A minibinder for a helix-turn-helix transcriptional regulator

The starting design is a 93-residue helical minibinder that lays its second, third and fourth helices against a helix-turn-helix transcriptional regulator. Every structure and binding effect described here is computed, not measured.

Target sequence: MELDVNEFVKRLEICCKEQGLTRTTWAKKIGFPESTIRNWLRNGNMPSAEIVYNFAQYFGVPMEYLLTGEETKLDDIDFVMLLKFKKLSAEQKKMIIAATDSLLKIKD

Starting binder sequence: SPLTPAEQQAGYELIAREHREEKGIEVAVEEFLKRDVSKLSDQEQVLYADLLLDLKLYREAKGDRAGARATSRRLRGSFPDLNAAVQAALAAQ

Here is the predicted structure of the unmutated complex.
């Protein structure tokens, strides 16, 4: 898959709008002048992975979203359930698995 | 005596759940955002994740699809190791 700097910049603008920031404000705060962003677009060059990582950290969004636009297909509820399950002890996990098995059989 | 982290966490949860409004949930989320999410306790991470899910669902119910998507991205970006593991598992299928 080839990365598209135009789509990357569009997704940055979406993140800015969601946080109520203008391009001038977020560019200054992140330390990138607007001319640098314009040069990326003109040359078709993606910024370095470090720069993309810093944007992802700043906006609190997945790096994959900024790079590819991909949003996970896993439901947010399922994601949170996985987060919780990961924190359980081995015995607690066994209990949840058994309960889940029982519920799945009840469908019959 | 001063509140423990667990007691602070319960207070944030109570505020968010009692108001059931977007603004109340947003305030609770913003309080967690002042802290490094990777440094939160397991209980705090669960509370934070639940608050984000409530906020997303509330925004969906109000027809704010862009806000709901932004909240979903915040949830995933807040737990990058889990998100990366999920992405890798789904890509392998």
């Amino acid at each position: 898959m080839e990365l598209d700097v135009n789509e990357f910049v569009k997704r940055l603008e979406i993140c800015c709008k969601e946080q109520g920031l203008t391009r001038t404000t977020w560019a200054k705060k992140i330390g990138f002048p607007e001319s640098t962003i314009r040069n990326w677009l003109r040359n078709g060059n993606m910024p370095s992975a470090e720069i993309v990582y810093n944007f992802a950290q700043y906006f609190g969004v997945p790096m994959e979203y900024l790079l590819t636009g991909e949003e996970t297909k896993l439901d947010d509820i399922d994601f949170v359930m996985l987060l919780k399950f990961k924190k359980l002890s081995a015995e607690q996990k066994k209990m949840i698995i058994a309960a889940t098995d029982s519920l799945l059989k009840i469908k019959d | 005596s001063p509140l423990t982290p667990a007691e602070q966490q319960a207070g944030y949860e109570l505020i968010a759940r009692e108001h059931r409004e977007e603004k109340g949930i947003e305030v609770a989320v913003e309080e967690f955002l002042k802290r490094d999410v990777s440094k939160l306790s397991d209980q705090e991470q669960v509370l934070y994740a639940d608050l984000l899910l409530d906020l997303k669902l509330y925004r969906e119910a109000k027809g704010d699809r862009a806000g709901a998507r932004a909240t979903s991205r915040r949830l995933r970006g807040s737990f990058p190791d889990l998100n990366a593991a999920v992405q890798a598992a789904l890509a392998a299928q």

Binder helix 2 pairs D42, D50 and K56 with the opposite charges of target K87, K84 and D76. Binder L53, L75, F79, L82 and V86 cover a hydrophobic patch around target F79, V80 and L83. Helix 3 also reaches polar ground, where binder S72 and R76 meet target D76 and binder R73 meets target E18 and E71. Each candidate is made from, and compared with, the best design so far, called the incumbent. Substitutions always refer to the binder.

The first candidate is Q87->S in helix 4, where the glutamine only grazes target E70 and T72. For this variant, the predicted affinity holds steady. The serine makes similarly faint contact with target E64, which suggests that little depends on this side chain here. The starting design remains the incumbent.

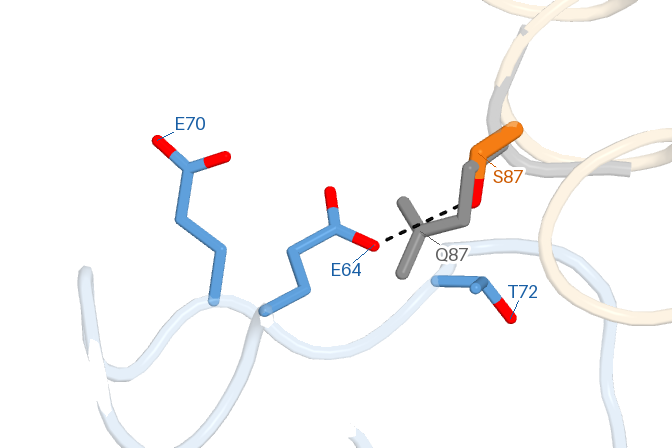
Q87->S with target E64, E70 and T72, showing the old side chain in gray, the new one in orange and target residues in blue. Only one of the repeated predictions is pictured each time, with dashes for its possible hydrogen bonds; the description keeps to bonds found in a majority of the models.

A70->R replaces a helix 3 alanine that rests against target E18. Calculations indicate that it is roughly neutral toward complex formation. The arginine still touches E18 but forms no salt bridge with it, so a nearby opposite charge is apparently not enough for a gain. The substitution is not kept.

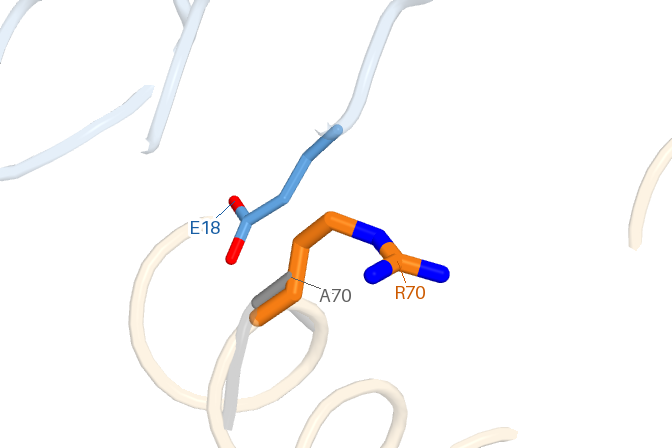
A70->R beside target E18.

R74->Q removes the charge from a helix 3 residue that only brushes target Q19, F59 and G60. The model expects binding to fall sharply. The glutamine has no lasting contact with the target, and binder R76 loses its hydrogen bond to target T72. The sparse contacts of R74 do not explain so large a loss, though its charge may matter.

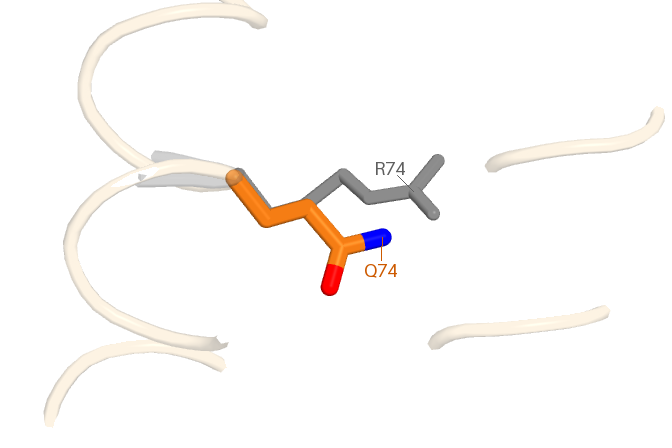
R74->Q with the old binder laid onto the new pose and no target residue close enough to draw.

R73->V changes the helix 3 arginine that forms salt bridges with target E18 and E71 and lies against V61 and Y65. In brief, the prediction is much worse. Valine retains only the contact with target V61. A short, uncharged side chain cannot pair with either glutamate, which probably accounts for the loss.

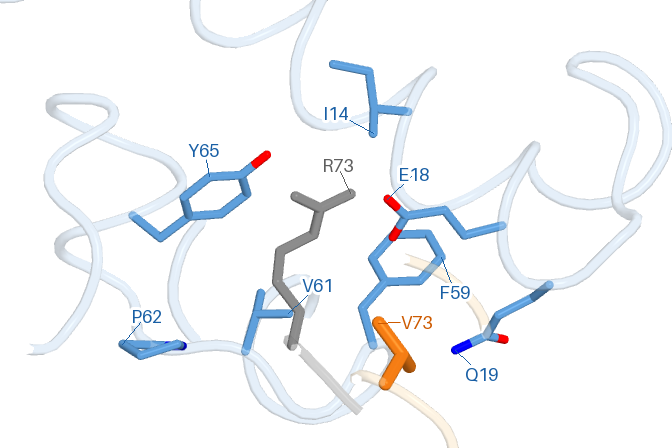
R73->V among target I14, E18, Q19, F59, V61, P62 and Y65.

R76->M alters a well-connected residue in helix 3. The arginine touches target P62, T72, D76 and F79, hydrogen bonds to T72 and the L74 backbone, and forms a salt bridge with D76. With this substitution, the modelled interaction is reinforced, and the candidate becomes the incumbent. Methionine gives up the polar bonds but stays against target T72, D76 and F79. Binder N83 and Q87 now hydrogen bond to target T72, and binder R73 adds packing with target E71. A smaller, neutral side chain may let the surrounding residues fit better, outweighing the lost salt bridge.

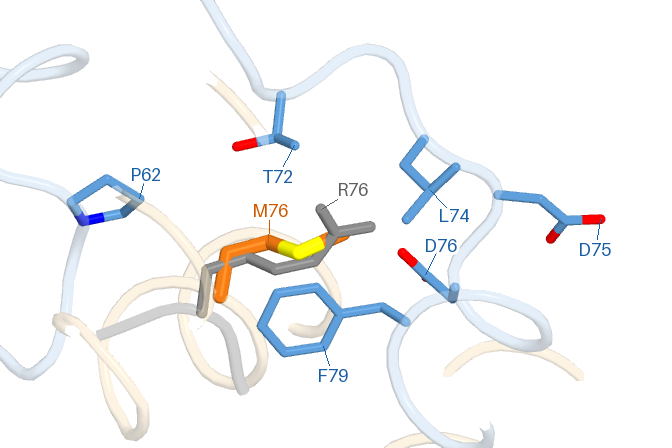
R76->M with target P62, T72, L74, D75, D76 and F79.

F79->Y adds a hydroxyl to the binder phenylalanine in the loop between helices 3 and 4, which sits against target F79 and L83. For this variant, the computed affinity declines steeply. No reliable bound arrangement emerges, so there are no new contacts to read. One plausible cause is the cost of pressing a polar group into a hydrophobic patch.

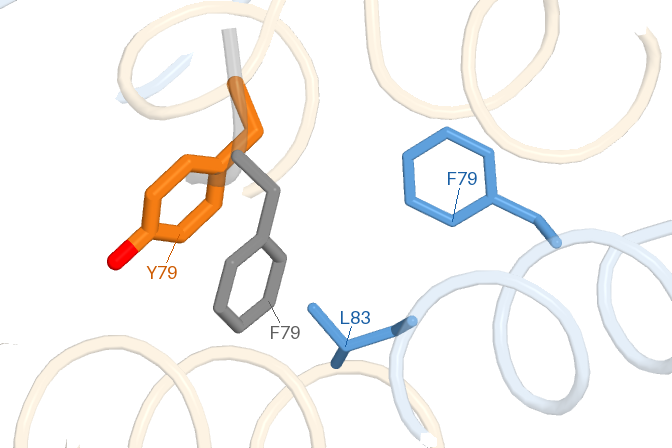
F79->Y laid onto the earlier design's pose, with target F79 and L83.

M76->Y puts an aromatic ring where the incumbent's methionine meets target T72, D76 and F79. Calculations indicate that it strongly disfavors complex formation. Tyrosine contacts target K73 and F79 and hydrogen bonds to D76 and the L74 backbone. Elsewhere, binder S72 and L90 gain contacts, but binder L53 leaves target V80, binder R73 stops packing against target E71, and binder N83 loses its bond to target T72. The rigid ring seems to shift the interface at a cost its hydrogen bonds cannot repay.

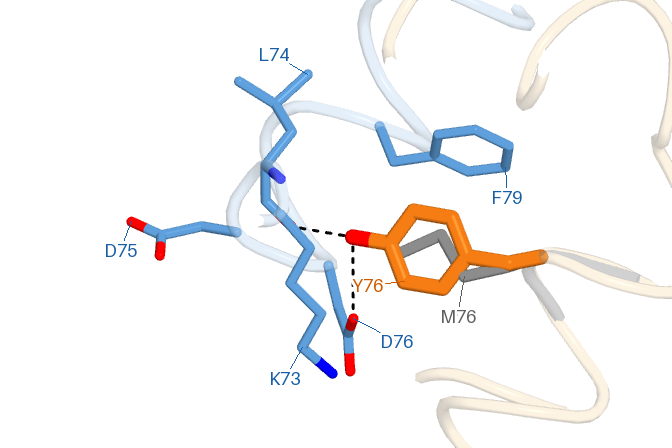
M76->Y with the old binder laid onto the new pose, showing target K73, L74, D75, D76 and F79.

M76->Q exchanges the same methionine, lying against target T72, D76 and F79, for a polar residue of similar size. The model expects binding to rise, and this candidate takes over as the incumbent. Glutamine keeps the packing with target T72 and F79 and hydrogen bonds to D76 and the L74 backbone. Binder S72 gains a bond to target T72, although binder A49, R73 and N83 give up some contact. Tyrosine reaches the same hydrogen bond partners, so glutamine's advantage probably lies in doing so with a slim, flexible side chain.

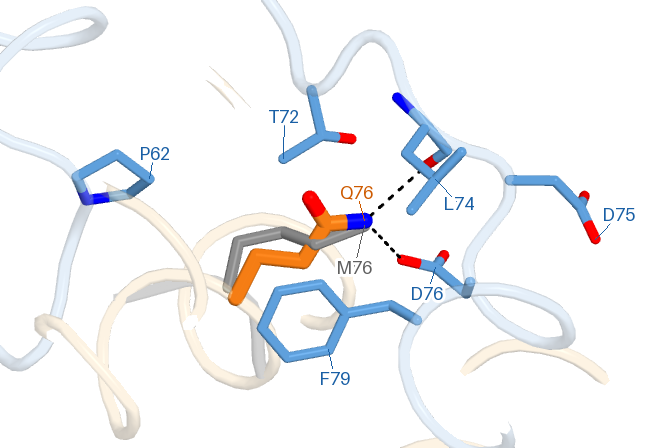
M76->Q with target P62, T72, L74, D75, D76 and F79.

F79->L swaps the binder's loop aromatic, which touches target F79 and L83, for a smaller aliphatic residue. Put briefly, the computed result is far worse. The model finds no trustworthy placement for this binder. Hydrophobicity alone appears insufficient, and the broad, flat ring may be what suits the patch.

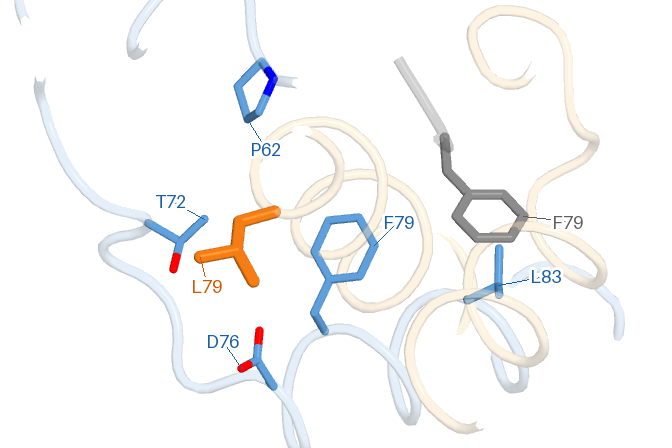
F79->L laid onto the earlier design's pose, with target P62, T72, D76, F79 and L83.

G77->L adds a side chain where helix 3 skims target G60, V61 and P62. As a result, the predicted interaction is severely undermined. Leucine finds no stable partner. Binder R73 loses target Y65 and its salt bridge to E71, while binder S72 trades target T72 for K73. New contacts, including a salt bridge from binder R69 to target E18, do not compensate. Glycine likely lets the helix pass close to this target loop.

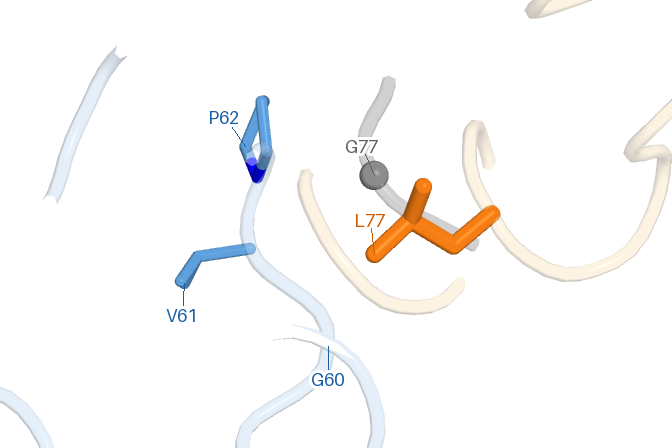
G77->L with target G60, V61 and P62.

R73->Y replaces the arginine that, in the incumbent, pairs with target E18 and E71 and leans on Y65. For this variant, the predicted affinity drops a long way. Tyrosine spreads over target V61, P62, Y65, E71 and K73, but the salt bridges are gone. Binder R59, A66 and R69 pick up contacts, while binder S72 and Q76 lose their hold on target T72 and binder L75 parts from target F79. Wider packing seems a poor trade for the charge pairs.

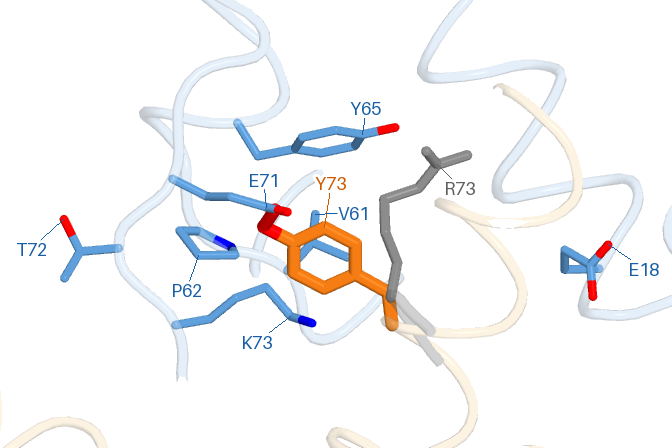
R73->Y among target E18, V61, P62, Y65, E71, T72 and K73.

F79->V places a small branched residue where the binder's ring meets target F79 and L83. Calculations indicate that it disfavors complex formation. Valine still touches both residues and some contacts appear elsewhere, but binder L75 loses target F79. Valine probably fills the patch less completely. The contacts do not explain why it fares less badly than leucine.

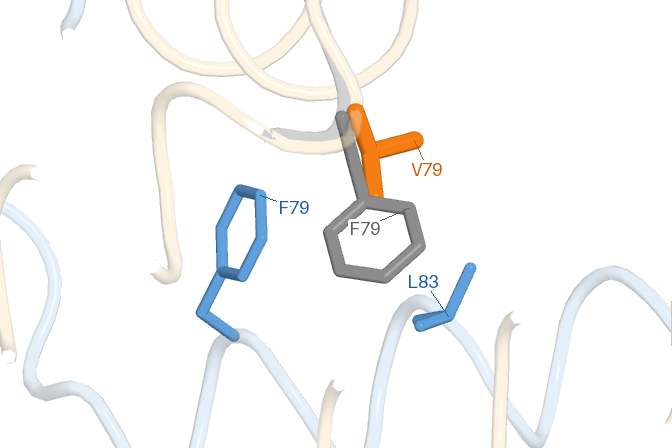
F79->V with target F79 and L83.

R74->V puts a short hydrophobic residue in place of the arginine at the fringe of target Q19, F59 and G60. The model expects binding to fall heavily and cannot settle on a dependable complex. As with glutamine, the missing charge may be responsible, and valine's low preference for helices could add to the cost.

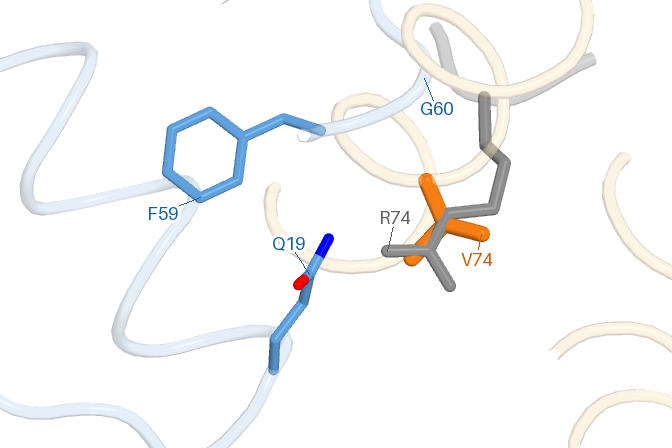
R74->V laid onto the earlier design's pose, with target Q19, F59 and G60.

R73->K keeps a positive charge at the position that engages target E18, E71 and Y65. Summed up, the forecast is much worse. Lysine only grazes target E18, F59 and G60 and forms neither salt bridge. Binder S72, L75 and Q76 lose the same contacts as with tyrosine. Together with the other substitutions here, this suggests a need for arginine's reach and its broad guanidinium group, which can engage two carboxylates at once.

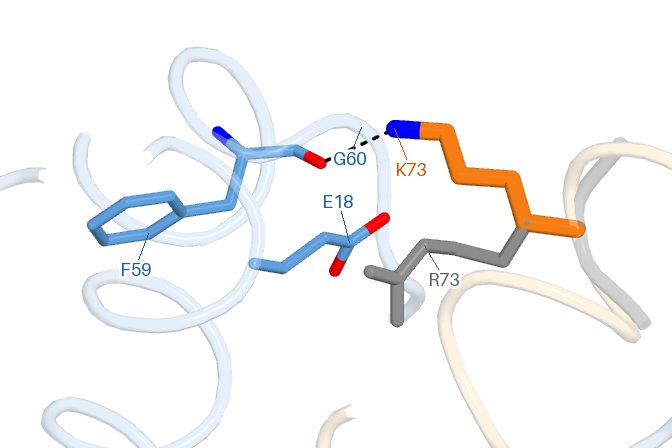
R73->K with the old binder laid onto the new pose, showing target E18, F59 and G60.

R74->K makes the same exchange one residue along, where arginine lightly touches target Q19, F59 and G60. With this substitution, the modelled interaction is essentially undisturbed, and the incumbent stays. Lysine hydrogen bonds to the backbone of target F59 and rests on G60. Since glutamine and valine both fare badly, positive charge on a long side chain looks like the useful feature. It may suit the backbone carbonyls exposed where the target helix ends.

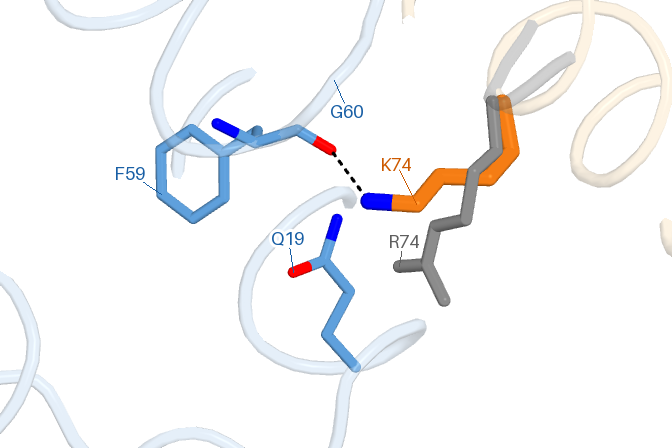
R74->K with target Q19, F59 and G60.

S72->A removes the helix 3 hydroxyl that hydrogen bonds to target T72 and D76. For this variant, the computed affinity declines sharply, and no convincing bound structure is found. An alanine side chain can make neither bond, so the serine may be important for positioning helix 3.

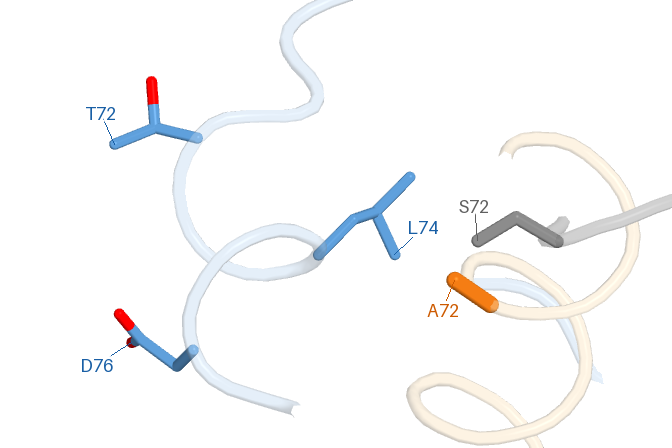
S72->A with target T72, L74 and D76.

S72->H offers a larger polar side chain in place of the serine bonded to target T72 and D76. Calculations indicate that it disfavors complex formation. Histidine bonds to target D76 and the T72 backbone and touches E71. Binder A49, R73 and N83 regain contacts, but binder Q76 loses its bonds to target D76 and the L74 backbone. Histidine appears to do part of serine's job while crowding the glutamine one turn away.

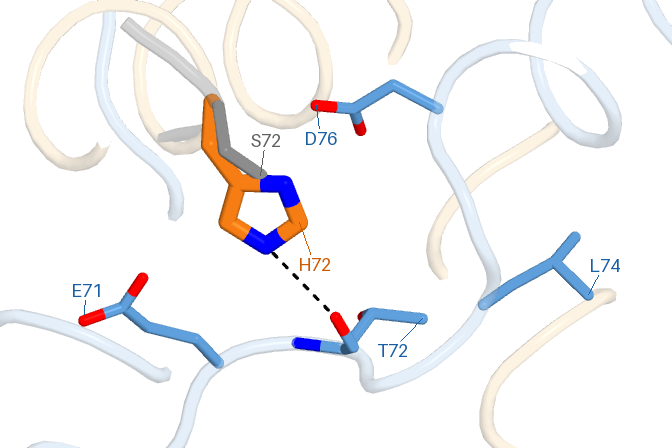
S72->H with target E71, T72, L74 and D76.

The best design overall differs from the start only by R76->Q, reached by way of methionine. It is predicted to bind far better than the starting design, and its interface is modelled with confidence.

Final binder sequence: SPLTPAEQQAGYELIAREHREEKGIEVAVEEFLKRDVSKLSDQEQVLYADLLLDLKLYREAKGDRAGARATSRRLQGSFPDLNAAVQAALAAQ

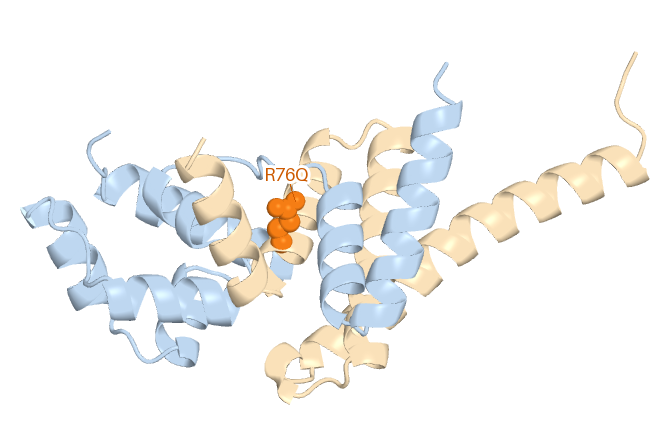
The final complex, with the target in pale blue, the binder in pale orange and the R76->Q side chain as orange spheres.

The predictions favor a binder that covers the target's hydrophobic patch and closely fits the polar groups beside it. Binder L53, L75, F79, L82 and V86 supply the cover, with phenylalanine preferred at 79 over tyrosine, leucine or valine. Binder D42, D50 and K56 keep their salt bridges to target K87, K84 and D76, although no candidate tests them.

Along binder helix 3, the predictions favor a small hydroxyl at 72 for target T72 and D76, arginine at 73 for target E18 and E71, either arginine or lysine at 74, and glycine over leucine at 77. Position 76 does best with a slim, neutral amide that reaches target D76 and the L74 backbone. The substitutions tried at binder 70 and 87 make little difference. The changes to avoid, on these predictions, are rings at 72 or 76, bulk at 77, loss of the hydroxyl at 72 or the charge at 74, and even conservative replacements of binder R73 and F79.